User: The target is a PAS domain-containing protein from an uncultured Clostridium species.

Target sequence: MPLAFCVIELVFDEKGHGVDFVFRYCNEMMADVEGIPISEMINRSFYEVFENGDKKWLVTYADVALNGNKHTLTDYSPEINKHLTIYCYQPIPGYCACILIPK

Starting minibinder: MLTKLEIEKIELKELAFSRLKEMKEIFMEEPLDYFKEQGLSDEEIEKLWDEVYEKGVEFFDKIIDEIYKKKEEQ

A model of the two together, with the target as the first chain:
């Protein structure tokens, strides 16, 4: 299936800033895009999976999860060395659902 | 017979399922060029979205149940 889909749960600090997120759902194409088996992503945080993960993603994902804003991002992912287009929206409060398209 | 928490759970599931379906209508138009470049027909693209939707419904049904189970255990 060529649609990479995941759902993440945002982790916030005491000031309400997004400081991490946890992979709660990943389909098989998401694992293929990330190059990591589903079993190694599910219930692991972004920084557990990618020790030096770029924090630029957190601002957007936190806005989605807290405020319900929808975003489309096209940017380089140093985590997997690929350019991605990411479509994200709030499915329920505190969560961000994402579709990833490698470019 | 339904409690306040049970009503809230049902309403949240309905919202989550509706937003998942809305994502298809809003976001999927933008990646159309990508799917065409991969050689997919309109029918193949629809099947891919149907699978994302069906699996997404399974997930949100489960996670919302878990959220409300924890609320009941307070």

All structures and binding outcomes here are computed predictions, not measurements.

The first mutant is A16F/I26W/I67L. The binder's Ala16 grazes target Pro91 and Ile92, its Ile26 grazes target Lys70, and its Ile67 rests on target Tyr95. Is that beneficial, detrimental or neutral?

Advisor: Strongly detrimental, by prediction. No reliable bound arrangement emerges, so there are no new contacts to read. The aromatics may be too bulky, but no single swap can be blamed.

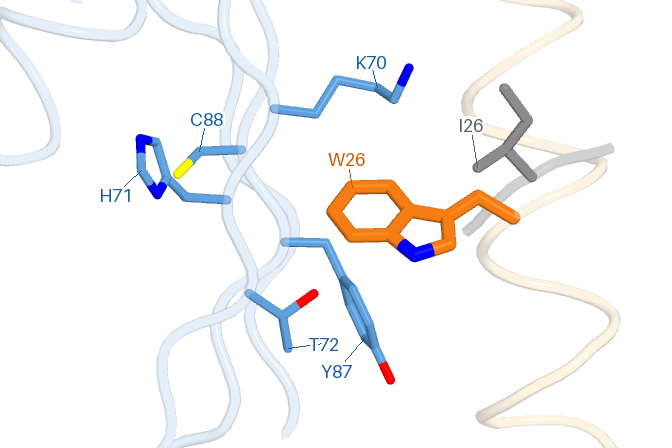
I26W beside target Lys70, Tyr87 and Cys88, with the old side chain gray, the new one orange and target residues blue. Here and below, any dashes link polar atoms that lie close in one sampled model; the text follows the consensus of the predictions, so the two can differ.

User: Is A16N/M23I/Y34H bad news for binding? Besides changing Ala16, it replaces Met23, which lies against target Phe5, Tyr89 and Ile99, and Tyr34, which meets target Ile101.

Advisor: Yes, predicted binding suffers badly, again without a trustworthy placement. Branched isoleucine might fit poorly where flexible methionine sat, though the other swaps could matter as much.

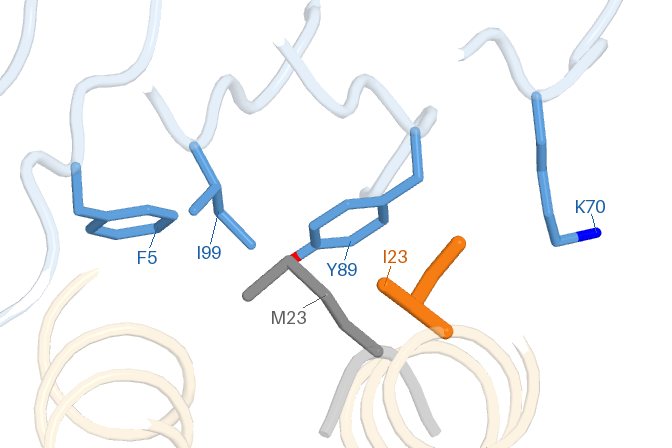
M23I with target Phe5, Lys70, Tyr89 and Ile99.

User: In A16I/P31W/F59W, Ala16 changes along with the loop's Pro31, which touches target Tyr87 and Ile101, and Phe59, which covers target Val7, Arg24 and Tyr25. What affinity change is expected?

Advisor: A large predicted decrease, with the binder's position left uncertain. Every swap adds bulk, so crowding is a plausible cause.

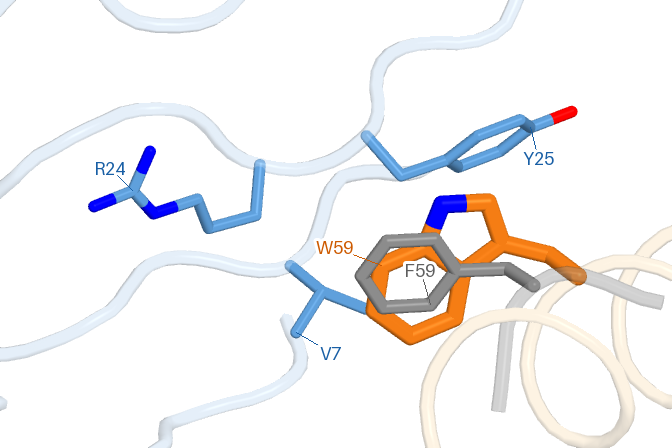
F59W with target Val7, Arg24 and Tyr25.

User: Would you expect I26D/L48M to help? Ile26 only brushes target Lys70, while Leu48 sits against target Met1, Pro2 and Leu3.

Advisor: Yes, it should help, and it becomes the current lead. Asp26 forms a salt bridge with target Lys70 and both packs against and hydrogen bonds to target Tyr89. Met48 keeps leucine's partners, and the binder's Phe60 gains target Ile92 and Tyr95. Placing a carboxylate beside a lysine and a tyrosine hydroxyl seems the likeliest benefit, although the swaps aren't separated.

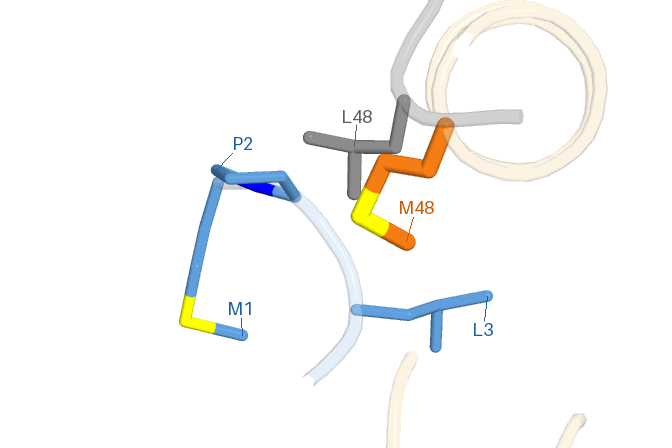
L48M with target Met1, Pro2 and Leu3.

User: What's the verdict on L20W/F59W, made on that lead? Leu20 hardly reaches target Pro91, and Phe59 still covers target Val7, Arg24 and Tyr25.

Advisor: Unfavorable: much weaker predicted binding. Trp20 reaches target Phe5, Tyr89 and Ile99. Trp59 shifts to target Met1, Phe5, Tyr25 and Asn27, hydrogen bonding to Tyr25. Meanwhile the binder's Asp26, Trp49 and Val52 lose packing, so the big rings may be displacing their neighbors.

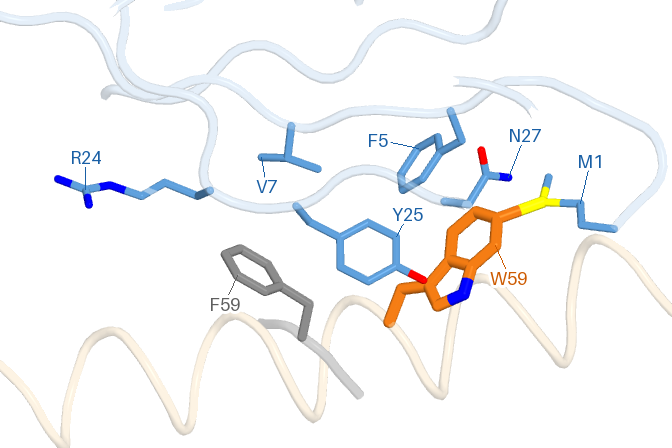
F59W with target Phe5, Val7, Tyr25 and Asn27.

User: Does A16F/F35M/I67K disrupt association? Ala16 lies near target Pro91, Phe35 packs against target Leu3 and Ile101, and Ile67 now skims target Ile92.

Advisor: Yes, severely in the prediction. Phe16 meets target Pro91 and Lys67 meets target Tyr95, but Met35 keeps only target Leu3, and Asp26 loses its packing on target Tyr89. Every mutant enlarging Ala16 has fared badly, hinting at limited room there.

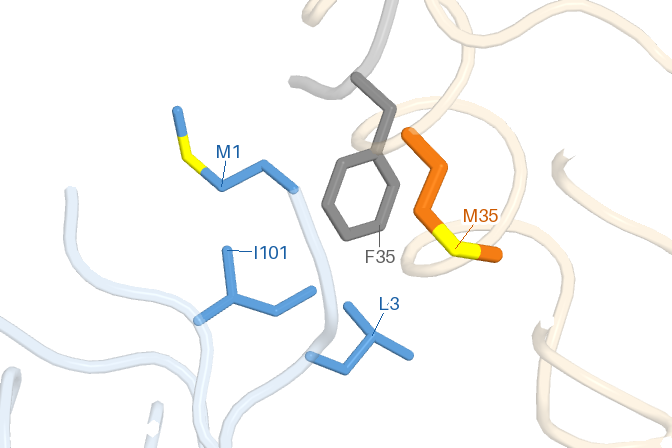
F35M with target Met1, Leu3 and Ile101.

User: How would you label F35W/G56S/F59W? Phe35 and Phe59 have the same partners as before, and Gly56 just grazes target Phe5.

Advisor: Strongly detrimental to predicted binding. Trp35 trades target Ile101 for Met1, Ser56 presses on target Phe5, and Trp59 keeps phenylalanine's partners. Elsewhere the binder loses packing on target Tyr89, Pro91 and Ile92. Added bulk along the third helix may lever it out of position.

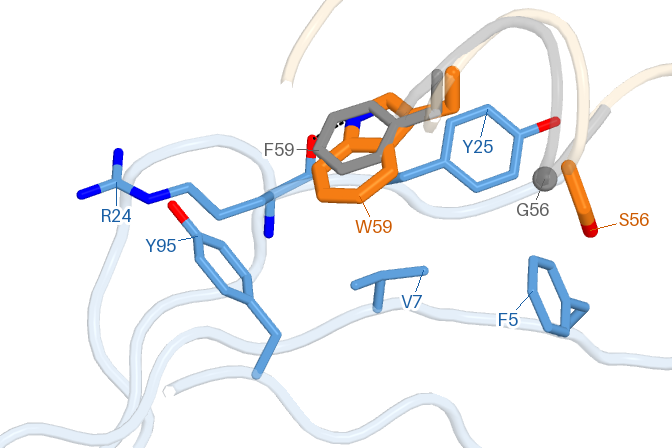
F59W and G56S with target Phe5, Val7, Arg24 and Tyr25.

User: Is E22K/E30H/F59V bad news? Glu22 has no steady partner, Glu30 skims target Tyr87, and Phe59 again gives up its place over target Val7, Arg24 and Tyr25.

Advisor: No, predicted binding rises, making this the current lead. Lys22 lies against target Tyr89, His30 still only skims target Tyr87, and Val59 holds target Val7 and Tyr25. The binder's Met23, Leu32 and Ile63 also gain packing. A smaller residue at 59 may let the helices settle, which fits the tryptophan results, but the credit is shared.

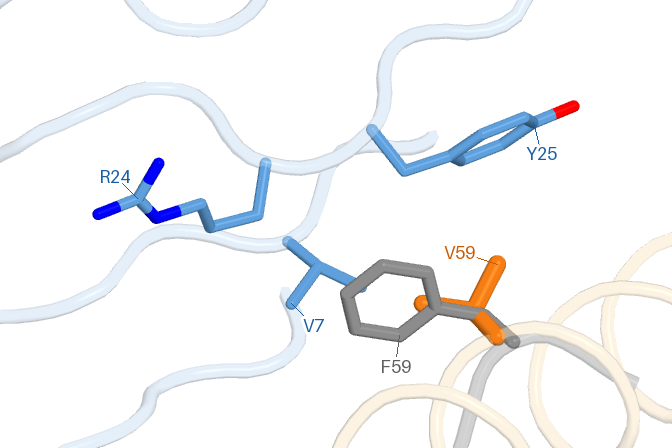
F59V with target Val7, Arg24 and Tyr25.

User: What affinity change is expected for L15H/A16G? Leu15 brushes target Pro91, and Ala16 now packs against it.

Advisor: None to speak of is predicted, so the lead stays. His15 and Gly16 only graze target Pro91. The binder's Arg19 exchanges a hydrogen bond to target Gln90 for one to the backbone of target Gly68. Position 16 appears to tolerate shrinking.

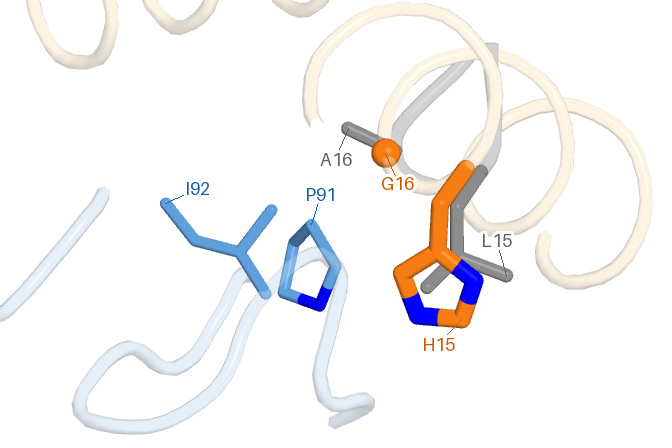
A16G and L15H with target Pro91 and Ile92.

User: Should L20V/F35L help the binder engage? In this lead, Leu20 rests on target Pro91, and Phe35 on target Leu3 and Ile101.

Advisor: No, it should hinder engagement considerably. Val20 scarcely reaches target Tyr89, Leu35 has no lasting contact, and Asp26 loses its hydrogen bond to target Tyr89. Methionine, tryptophan and leucine at 35 all lose target Ile101, suggesting that phenylalanine's shape suits this spot.

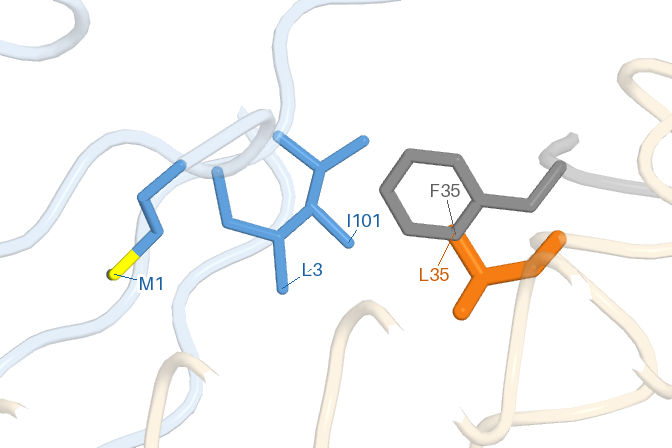
F35L with target Met1, Leu3 and Ile101.

User: What's the verdict on D26Q/F27L/F60L? Asp26 bonds to target Lys70 and Tyr89, Phe27 contacts target Tyr87 and Ile101, and Phe60 spans target Val7, Pro91, Ile92 and Tyr95.

Advisor: Unfavorable: weaker predicted binding. Gln26 hydrogen bonds to target Lys70, but the salt bridge and the Tyr89 contacts go. Leu27 lets go of target Ile101, and Leu60 of target Tyr95. Losing aspartate's polar contacts may contribute.

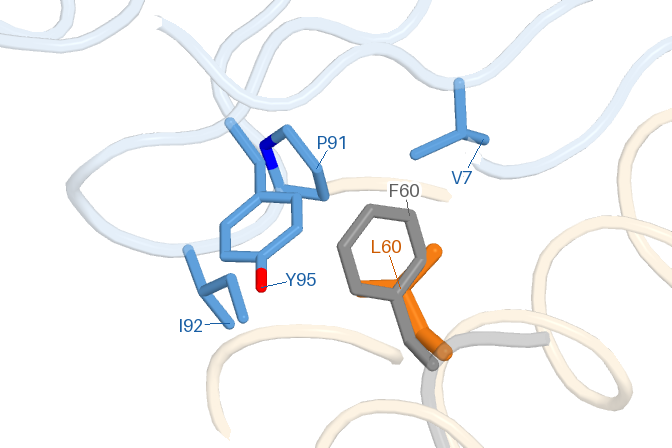
F60L with target Val7, Pro91, Ile92 and Tyr95.

User: Does K22R/L32E/I67V disrupt association? Lys22 leans on target Tyr89, Leu32 on target Tyr87 and Ile101, and Ile67 is only loosely near target Ile92 and Tyr95.

Advisor: No, predicted association is about the same, and the lead is kept. Glu32 retains the packing, adding a hydrogen bond to target Tyr87 and a salt bridge with target Lys103. Arg22 and Val67 make no steady contact. Gains and losses may cancel, or exposed bonds may add little against competing water.

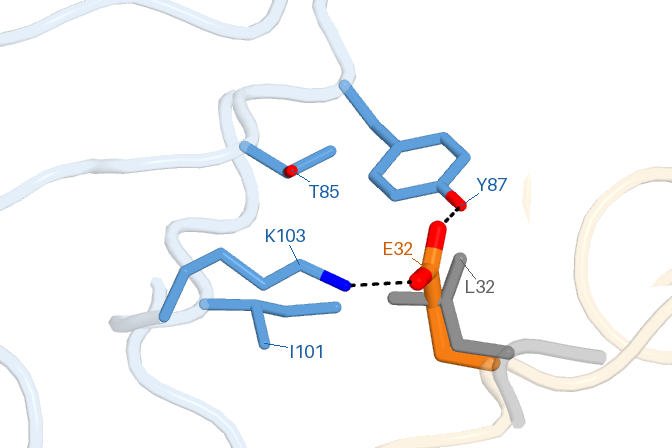
L32E with target Tyr87, Ile101 and Lys103.

User: Which label fits D26I/F60M/I63L? Asp26, bonded to target Lys70 and Tyr89, reverts to isoleucine. Phe60 spans target Val7, Pro91, Ile92 and Tyr95, and Ile63 also touches that tyrosine.

Advisor: Detrimental, as modelled. Ile26 merely packs against target Lys70, without aspartate's bonds. Met60 loses target Tyr95, while Leu63 keeps it. This again suggests that the target's Lys70 and Tyr89 prefer aspartate, though the other swaps cloud the comparison.

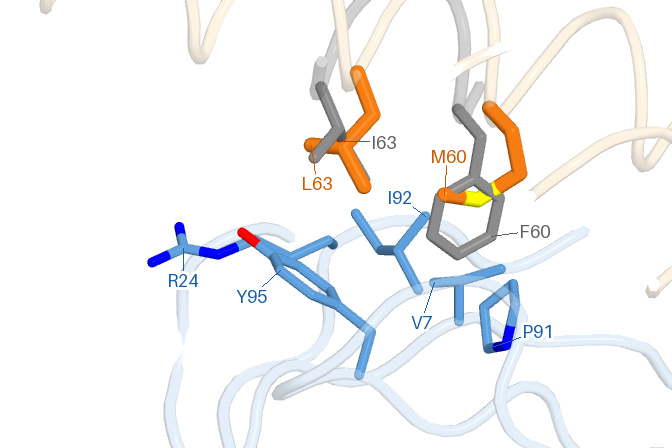
F60M and I63L with target Val7, Pro91, Ile92 and Tyr95.

User: Is F27S/W49F/F60M bad news? Phe27 sits on target Tyr87 and Ile101, Trp49 on target Leu3 and Ile99, and Phe60 on the patch from target Val7 to Tyr95.

Advisor: No, predicted binding improves, and this becomes the current lead. Ser27 contacts target Tyr87 and Ile99, Phe49 meets target Leu3 and Ile101, and Met60 keeps target Pro91 and Ile92. His30 settles on target Tyr87, and Tyr34 moves from target Ile101 to Lys82 and Pro102, although Asp26 loses its salt bridge. Trimming large aromatics may allow closer seating. Since F60M also appears in a poorer mutant, its value is unclear.

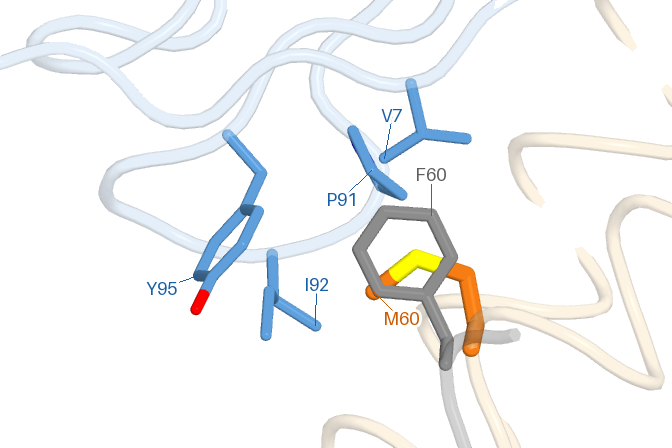
F60M with target Val7, Pro91, Ile92 and Tyr95.

User: What affinity change is expected from A16T/I63V/I64V? Ala16 touches target Pro91, Ile63 target Tyr95, and Ile64 target Ile92.

Advisor: A large predicted decrease. Thr16 hydrogen bonds to the backbone of target Pro91 and touches target Ile92, both valines keep their partners, and Asp26 regains its salt bridge. The contacts don't explain the drop, though it matches the other enlargements of Ala16.

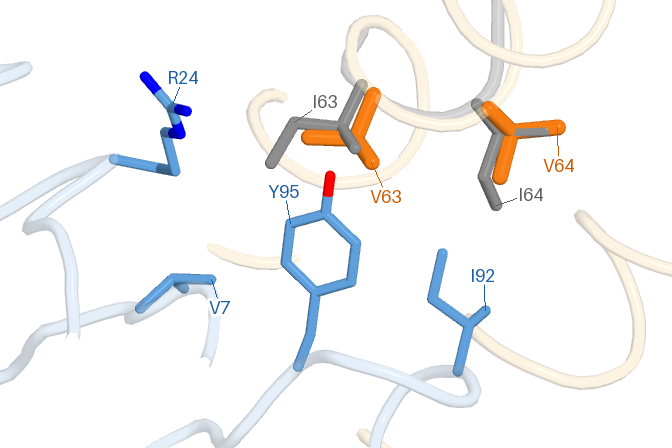
I63V and I64V with target Ile92 and Tyr95.

User: Would you expect D26Q/Y34E to help? Asp26 now packs against and hydrogen bonds to target Tyr89, while Tyr34 lies across target Lys82, Pro102 and Lys103.

Advisor: No, it should hinder binding. Gln26 preserves the contacts with target Tyr89, but Glu34 touches only target Lys103, without a salt bridge. Phe35 loses target Pro2 and Pro102, and Arg19 loses a backbone hydrogen bond. Tyrosine's broad ring may suit this edge better than a negative charge, though losing aspartate could also count.

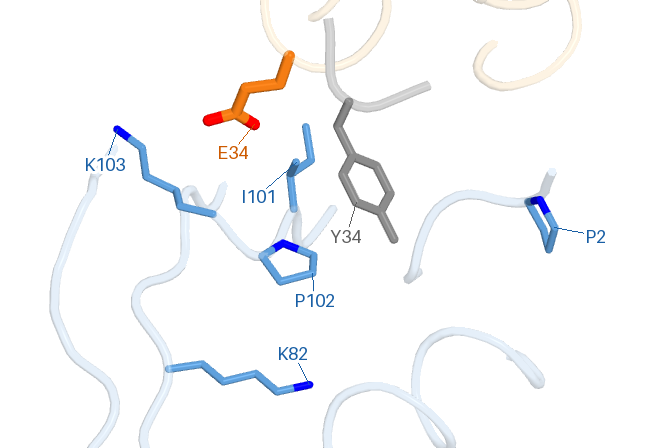
Y34E with target Lys82, Pro102 and Lys103.

User: What's the verdict on E11K/R19N/K55E? Glu11 has no steady partner. Arg19 hydrogen bonds to target Gln90, including its backbone, and packs against it and Pro91. Lys55 rests on target Tyr25.

Advisor: Unfavorable: predicted binding weakens. Lys11 stays unengaged, Asn19 bonds to the backbone of target Gln90 and Pro91, and Glu55 bonds to target Tyr25 and Asn27. However, Ala16 and Tyr34 lose packing. Arginine's reach may matter, as shorter asparagine no longer packs against target Gln90.

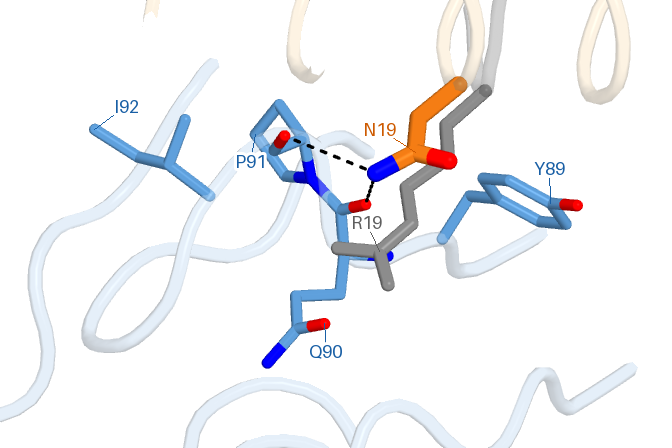
R19N with target Tyr89, Gln90, Pro91 and Ile92.

User: Which design comes out best, and what does this target want?

Advisor: The best carries E22K/I26D/F27S/E30H/L48M/W49F/F59V/F60M. It has a confidently modelled interface and is predicted to bind far better than the start.

Final sequence: MLTKLEIEKIELKELAFSRLKKMKEDSMEHPLDYFKEQGLSDEEIEKMFDEVYEKGVEVMDKIIDEIYKKKEEQ

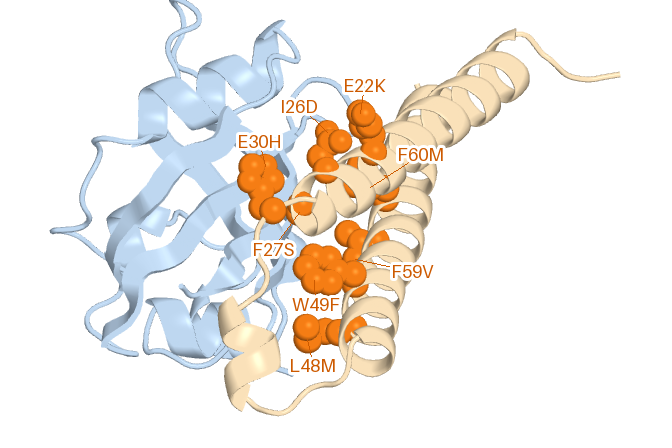
The final complex, with the target pale blue, the binder pale orange and side chains changed from the start as orange spheres.

The predictions favor moderately sized hydrophobic side chains over the target's strands. The binder's Met23 covers target Tyr89, Ala97 and Ile99, while Phe35, Met48, Phe49 and Val52 gather around target Leu3, and Val59 meets target Val7 and Tyr25. Along the target loop from Pro91 to Ile92 and nearby Tyr95, they favor a tiny residue at binder position 16, with Leu12, Met60, Ile63 and Ile64 supplying nonpolar packing.

At the edges, they favor Arg19 bonding to target Gln90, Asp26 bonding to target Tyr89 near Lys70, Ser27 and His30 against target Tyr87, and Tyr34 across target Lys82, Pro102 and Lys103.

Because the swaps come in groups, these preferences are inferences. The predictions argue against enlarging Ala16, putting tryptophan at 59, replacing Leu20, Asp26 or Phe35, and adding polar bonds at the expense of existing packing.